The target was an SMI1/KNR4 family protein from Pseudomonas, or possibly one domain of it.

Here is its sequence: MQLPDAYVQMLNSADGFSLQNGVILYSSSELVERNKTLEVDKYASAYLAIGDDSGGRSIMLPLAGKGVYLVDQGSMDSDEFKRIGMSLTDWITDGCVI

We began with this 93-residue minibinder: SLYEVVESLIEQAEELIEEAEELVEESGDEEIARVLRKLKRNLRMLELAKDALEEAEENGADERERRRARQDVETFAVQVQRLIVELEEAMSN

Here is the predicted structure of the unmutated complex.
Amino acid sequence: MQLPDAYVQMLNSADGFSLQNGVILYSSSELVERNKTLEVDKYASAYLAIGDDSGGRSIMLPLAGKGVYLVDQGSMDSDEFKRIGMSLTDWITDGCVI
Amino acid sequence: SLYEVVESLIEQAEELIEEAEELVEESGDEEIARVLRKLKRNLRMLELAKDALEEAEENGADERERRRARQDVETFAVQVQRLIVELEEAMSN
């Protein structure tokens, strides 16, 4: 699986971090386990779960294209994704707002 | 305890699911069917999270791993609680 360039750059700059608003971005060592546990390849195979809000919602990054999305972890249905950023870079620059 | 709360929640969800499945079969109500599918998925995730927490505690996993497993259980328990309420509301309307 080829990861988006912006995401690889983020991991190289900071491999996992958390914010005071509850946002957690997974480290590269956690990424595979988190996506396996959440069954992302079964329910939302065009996306990667890159973090969560500490409240049961996953932060989803498309493997191709733009956007950052939020979804209830139990739903994991792209019809229910809510866009929270125009791109990963913009979303991080804006302070990882959810 | 967390295990007692989770086991009670699983039993509650299983009873509601059985009732909702009968109602969907009788009525074909799409709203009930949609919420029912979400509850069933979250219940499965909660059961898997509970098993993972039991494994982590039994095997003496480190503190980070145990904290993550506990967080997963809490996350899915909250989701199941919310969906039980939502399903009950859908079944009442």
């Amino acid at each position: 699986m080829q990861l988006p360039d912006a995401y690889v750059q983020m991991l190289n700059s900071a491999d996992g971090f958390s914010l005071q608003n509850g946002v957690i971005l997974y480290s590269s060592s956690e990424l595979v386990e988190r996506n396996k546990t959440l069954e992302v390849d079964k329910y939302a195979s065009a996306y990667l779960a890159i973090g969560d809000d500490s409240g049961g919602r996953s932060i989803m990054l498309p493997l191709a294209g733009k956007g950052v999305y939020l979804v209830d972890q139990g739903s994991m249905d792209s019809d229910e994704f809510k866009r929270i950023g125009m791109s990963l870079t913009d979303w991080i620059t804006d302070g990882c707002v959810i | 305890s967390l295990y007692e709360v989770v086991e009670s929640l699983i039993e509650q969800a299983e009873e509601l699911i059985e009732e909702a499945e009968e109602l969907v079969e009788e009525s074909g109500d799409e709203e009930i069917a949609r919420v029912l599918r979400k509850l069933k998925r979250n219940l499965r995730m909660l059961e898997l999270a509970k098993d993972a927490l039991e494994e982590a505690e039994e095997n003496g996993a480190d503190e980070r791993e145990r904290r993550r497993a506990r967080q997963d259980v809490e996350t899915f328990a909250v989701q199941v609680q919310r969906l039980i309420v939502e399903l009950e509301e859908a079944m009442s309307n």

The site on the target combined helical residues, including E30, R34, L38 and Y43, with loop residues such as E39, Q73 and G74. The binder faced it with its second and third helices. Every structure and binding outcome here was a prediction, with no experimental measurement behind it. Each step made one swap in the best design so far, which I will call the current lead.

## Step 1: F76M

We start on the binder's third helix, where F76 rested against target Q73. F76M was predicted to make the binder bind worse, so phenylalanine stayed. The variant could not be placed reliably on the target, which suggested that a flexible methionine was a poor substitute for the broad, rigid ring.

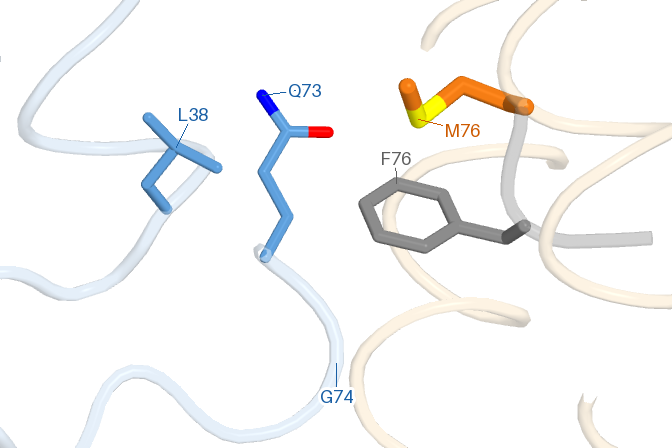
F76M is shown with the old side chain in gray, the new one in orange, and target L38, Q73 and G74 in blue. Each close-up shows one of several predicted models, with close polar atoms joined by dashes; the text goes by what most predictions agree on, which may be fewer bonds.

## Step 2: Q71H

On the same helix, binder Q71 only grazed target S54. Computed affinity after Q71H stood about level with that of the current lead, and the swap was left behind. Histidine settled against S54, while binder R41 lost its salt bridge to target E39. Perhaps the changes offset each other.

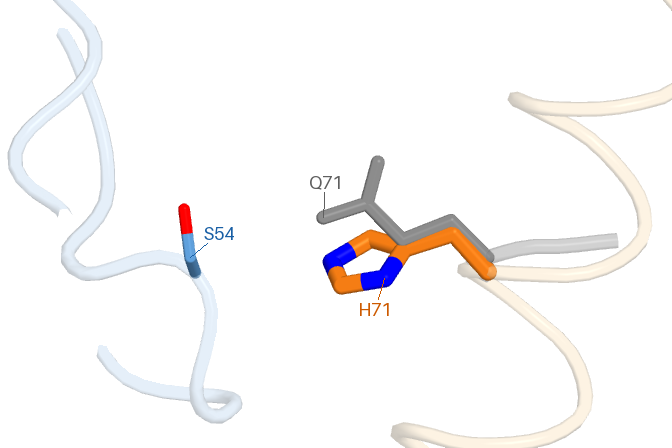
Q71H is shown beside target S54.

## Step 3: L48K

Over on the second helix, binder L48 had no lasting contact with the target. Predicted affinity for the L48K variant went up, and it became the current lead. Lysine formed a salt bridge with target E39, probably putting an idle position to use. Binder R41 gave up its own bridge to E39 and moved a backbone hydrogen bond from target Q73 to S75, while binder R82 lost its bridge to target D72.

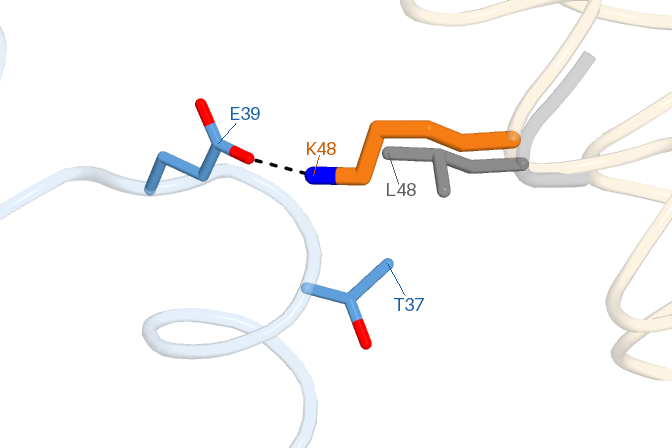
L48K is shown with target T37 and E39.

## Step 4: R41W

Binder R41, also on the second helix, hydrogen-bonded to the backbone of target L38, G74 and S75 and lay against Y43 and G74. R41W weakened the modelled binding and was dropped. Tryptophan touched target L38, Y43, Q73, G74 and M76 but made none of those hydrogen bonds. Wider coverage apparently did not repay their loss.

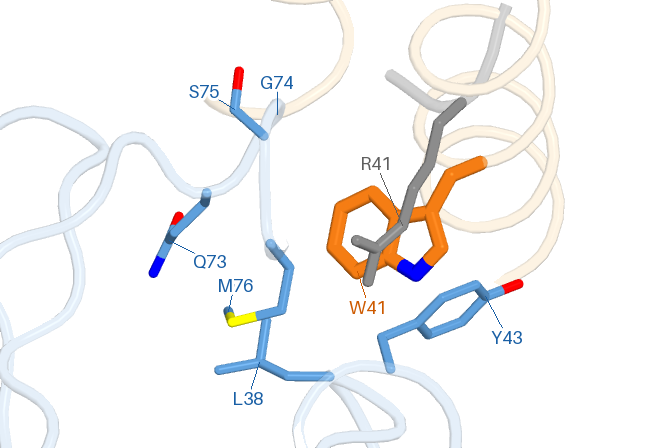
R41W is shown among target L38, Y43 and Q73 through M76.

## Step 5: F76V

Now back to binder F76, the ring against target Q73. Expected affinity after F76V stood far below that of the current lead, which was kept. No dependable bound arrangement emerged. Valine is short and less comfortable in a helix, and together with methionine it suggested that greasiness alone was insufficient here.

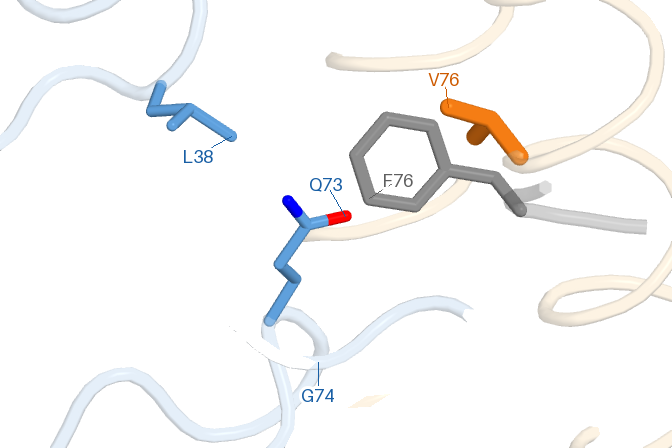
F76V is shown near target L38, Q73 and G74.

## Step 6: D72L

A turn away, binder D72 formed a salt bridge with target R34. Predicted affinity for the D72L variant went down, so aspartate remained. Leucine leaned on target R34 and T37 but could not pair with the charge, the likely cost. Elsewhere, the bridge from binder K38 to target E80 also disappeared.

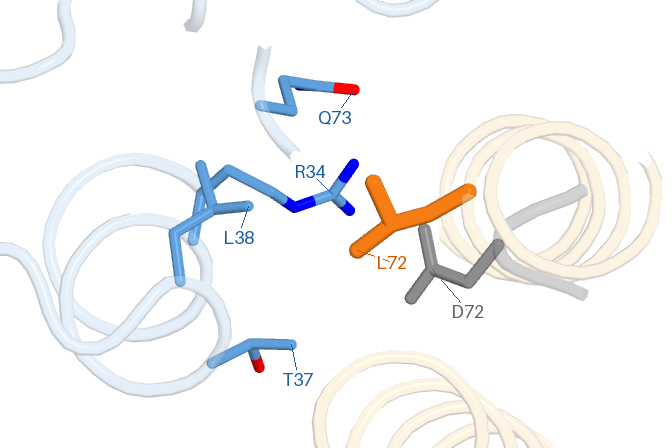
D72L is shown with target R34, T37, L38 and Q73.

## Step 7: R41Y

Recall that binder R41 bonded to the target backbone at L38, G74 and S75. R41Y made the binder bind better in the prediction and was carried forward. Tyrosine kept the L38 hydrogen bond and nestled against target Y43 and M76, plausibly because it combines a ring with a hydroxyl. Binder N42 gained a bond to the backbone of target G74, and binder M45 met target L38 and E39, although binder R68 lost its bridge to target E30.

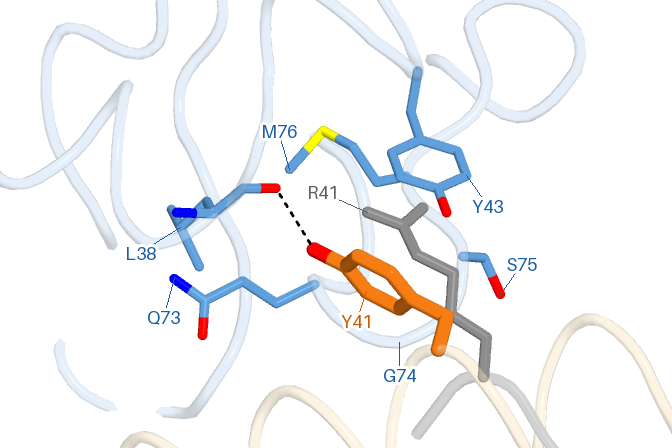
R41Y is shown among target L38, Y43 and Q73 through M76.

## Step 8: T75I

On the third helix, binder T75 now just brushed target G56 and Q73. Modelled affinity after T75I stood roughly level with that of the current lead, so threonine stayed. Isoleucine made firmer contact with G56, but that small patch seemed to offer little.

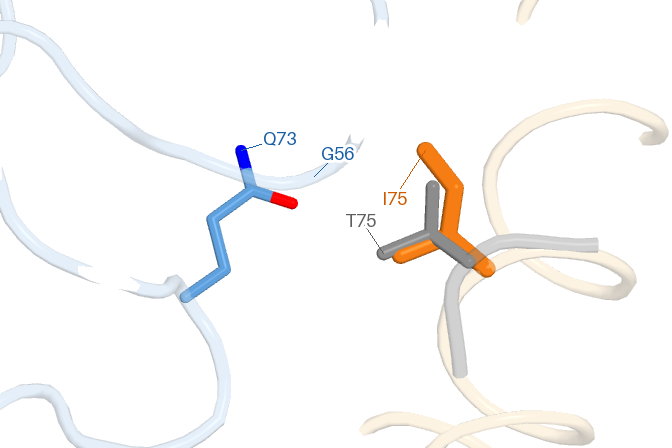
T75I is shown beside target G56 and Q73.

## Step 9: Y41L

Binder Y41 bonded to the backbone of target L38 and touched Y43 and M76. Predicted affinity for the Y41L variant went down sharply, and tyrosine was retained. The variant had no trustworthy placement, so I can only infer that losing both ring and hydroxyl removed an anchor.

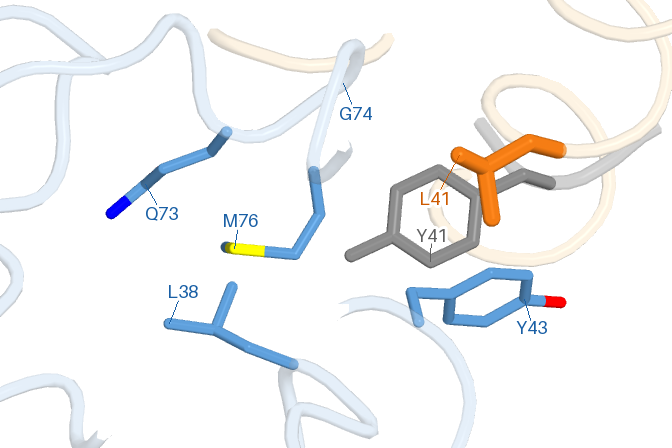
Y41L is shown with target L38, Y43, Q73, G74 and M76.

## Step 10: R82P

Further along the third helix, binder R82 had only glancing contact with target D72. With R82P, the binder was predicted to bind much as before, and the swap was not kept. Proline made no persistent target contact, while binder Y41 picked up target G74. Proline usually strains a helix, and the contacts did not explain why it was tolerated, beyond there being little to lose locally.

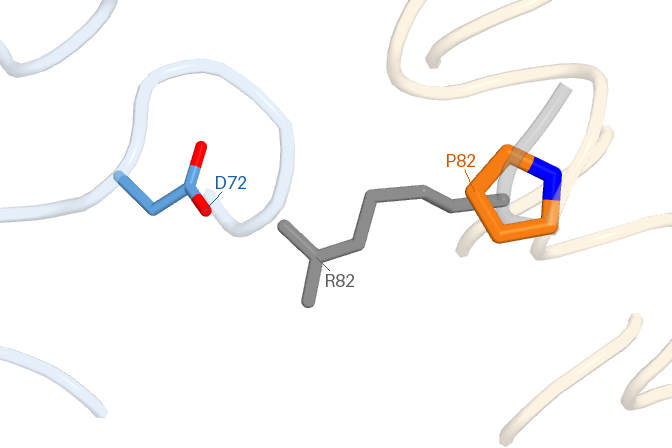
R82P is shown near target D72.

## Step 11: R44H

On the second helix, binder R44 formed a salt bridge with target E39 and a hydrogen bond with Y43, and sat near the target's positive K42. Computed affinity after R44H stood above that of the current lead, so this variant took over. Histidine lay against E39 and hydrogen-bonded to it. Being shorter and mostly neutral, it probably eased repulsion from K42.

The neighbors adjusted too. Binder Y41 moved its backbone bond from target L38 to Q73 and traded contact with M76 for G74, while binder K48 gained a bond to the backbone of target K36.

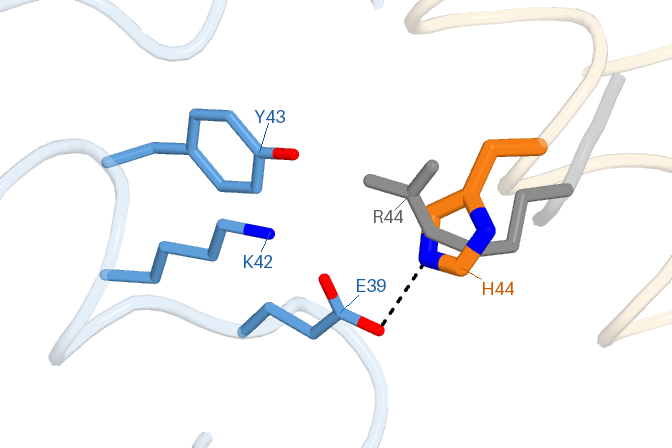
R44H is shown with target E39, K42 and Y43.

## Step 12: Y41K

Binder Y41 now rested on target Y43 and G74 and bonded to the backbone of Q73. Predicted affinity for the Y41K variant fell steeply, and it was discarded. Lysine still touched Y43 and G74 and bonded to the backbone of target S75. However, binder K48 lost its bond to target K36, and binder F76 lost contact with target L38. The rigid ring may have helped seat the wider interface.

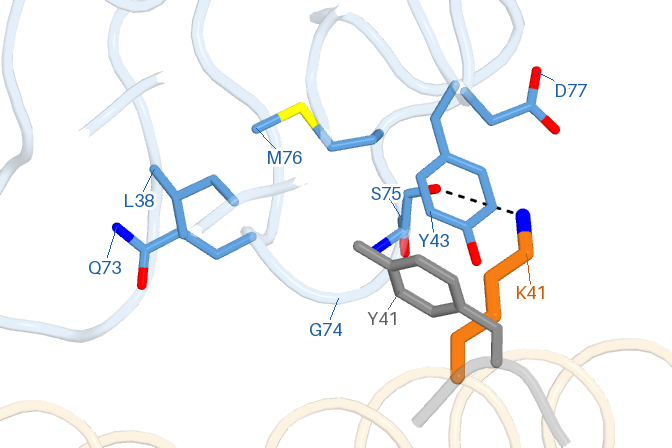
Y41K is shown among target L38, Y43 and Q73 through D77.

## Step 13: K38Y

Binder K38, on the second helix, formed a salt bridge with target E80. K38Y was expected to make the binder bind worse, so lysine stayed. Tyrosine met target S75 and D77 and hydrogen-bonded to D77, but binder K48 lost contacts with target K36 and T37. The original charge pair seemed the better bargain.

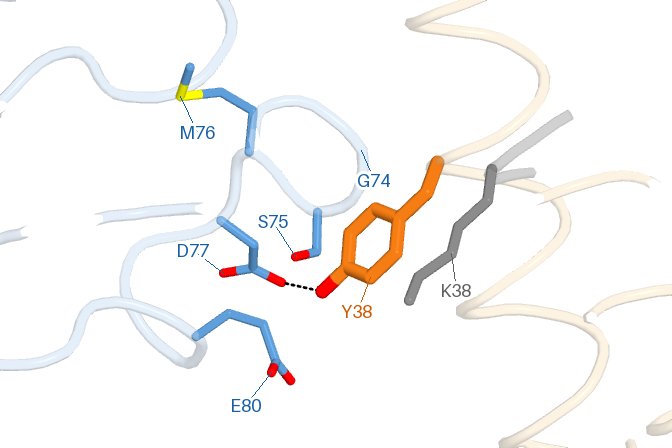
K38Y is shown with target G74 through D77 and E80.

## Step 14: K48D

By now binder K48 bonded to the backbone of target K36 and T37 as well as pairing with E39. Modelled affinity after K48D stood far below that of the current lead, which was unchanged. No convincing complex emerged. Aspartate would presumably repel E39, and it cannot donate hydrogen bonds to backbone carbonyls.

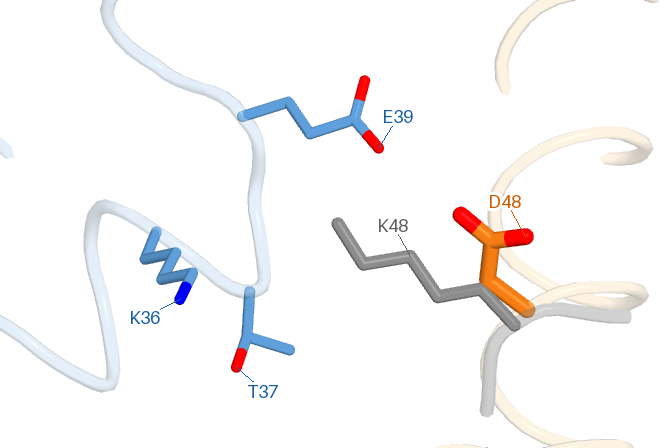
K48D is shown beside target K36, T37 and E39.

## Step 15: Y41T

We return to binder Y41, lying on target Y43 and G74 and bonded to the Q73 backbone. Predicted affinity for the Y41T variant went far down, so tyrosine stayed. Threonine still touched Y43 and G74 but lost the bond, probably for lack of reach. Binder F76 also lost target L38, and binder Q79 lost target D72 and G74.

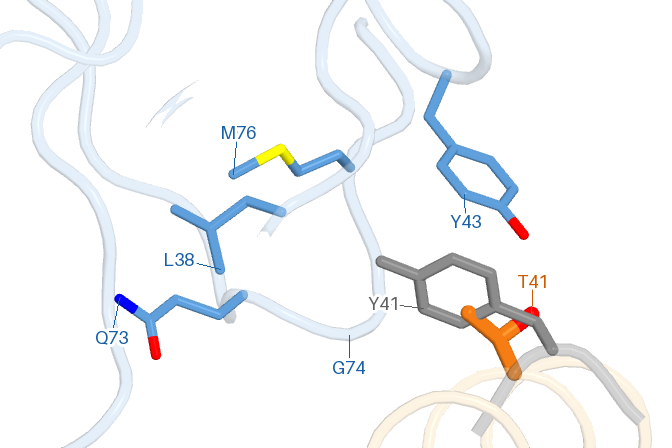
Y41T is shown with target L38, Y43, Q73, G74 and M76.

## Step 16: R68Q

On the third helix, binder R68 was again paired with target E30, while pressed against the target's positive R34. R68Q improved the predicted binding and was adopted. Glutamine kept the R34 contact without the salt bridge. Relief from like-charge repulsion likely outweighed that loss.

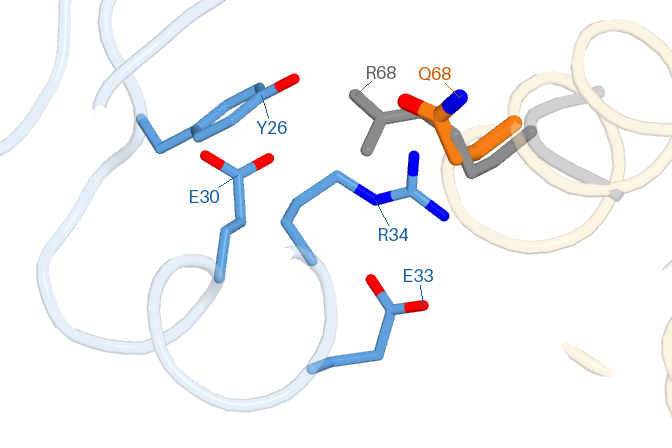
R68Q is shown with target Y26, E30, E33 and R34.

## What this target wanted

The best design overall was R41Y/R44H/L48K/R68Q, predicted to bind far better than the starting binder.

Here is its sequence: SLYEVVESLIEQAEELIEEAEELVEESGDEEIARVLRKLKYNLHMLEKAKDALEEAEENGADERERRQARQDVETFAVQVQRLIVELEEAMSN

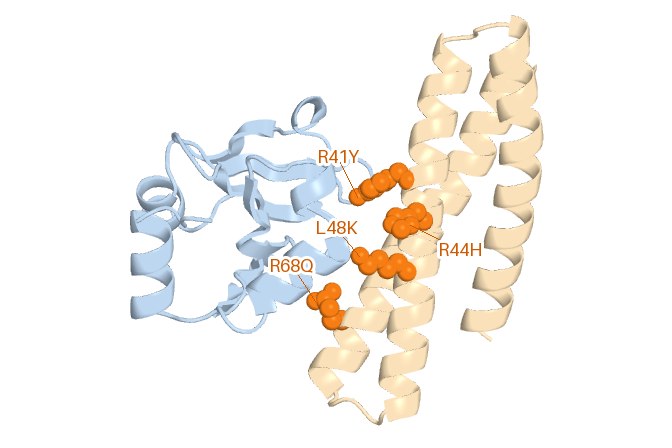
The whole final complex is shown with the target pale blue, the binder pale orange, and side chains that differ from the start as orange spheres.

So what should you take home? On the binder's second helix, the predictions favored tyrosine at 41, with its ring against target Y43 and G74 and its hydroxyl able to reach the backbone. They favored lysine at 48 for target E39 and the nearby backbone, and lysine over tyrosine at 38. On the third helix, they favored aromatic F76 against target L38 and Q73, and acidic D72 opposite target R34. Binder N42, M45, R64 and Q79 also made contacts, with R64 pairing with target E30, but were never varied.

Beside the target's positive K42 and R34, the predictions preferred polar, largely neutral side chains to arginine: histidine at binder position 44 and glutamine at 68. The swaps tried at binder positions 71, 75 and 82 made little difference. For predicted affinity, the things to avoid in the binder were an acid at 48, a nonaromatic replacement at 76, the loss of tyrosine at 41, and giving up a well-placed salt bridge or hydrogen bond merely to touch more surface.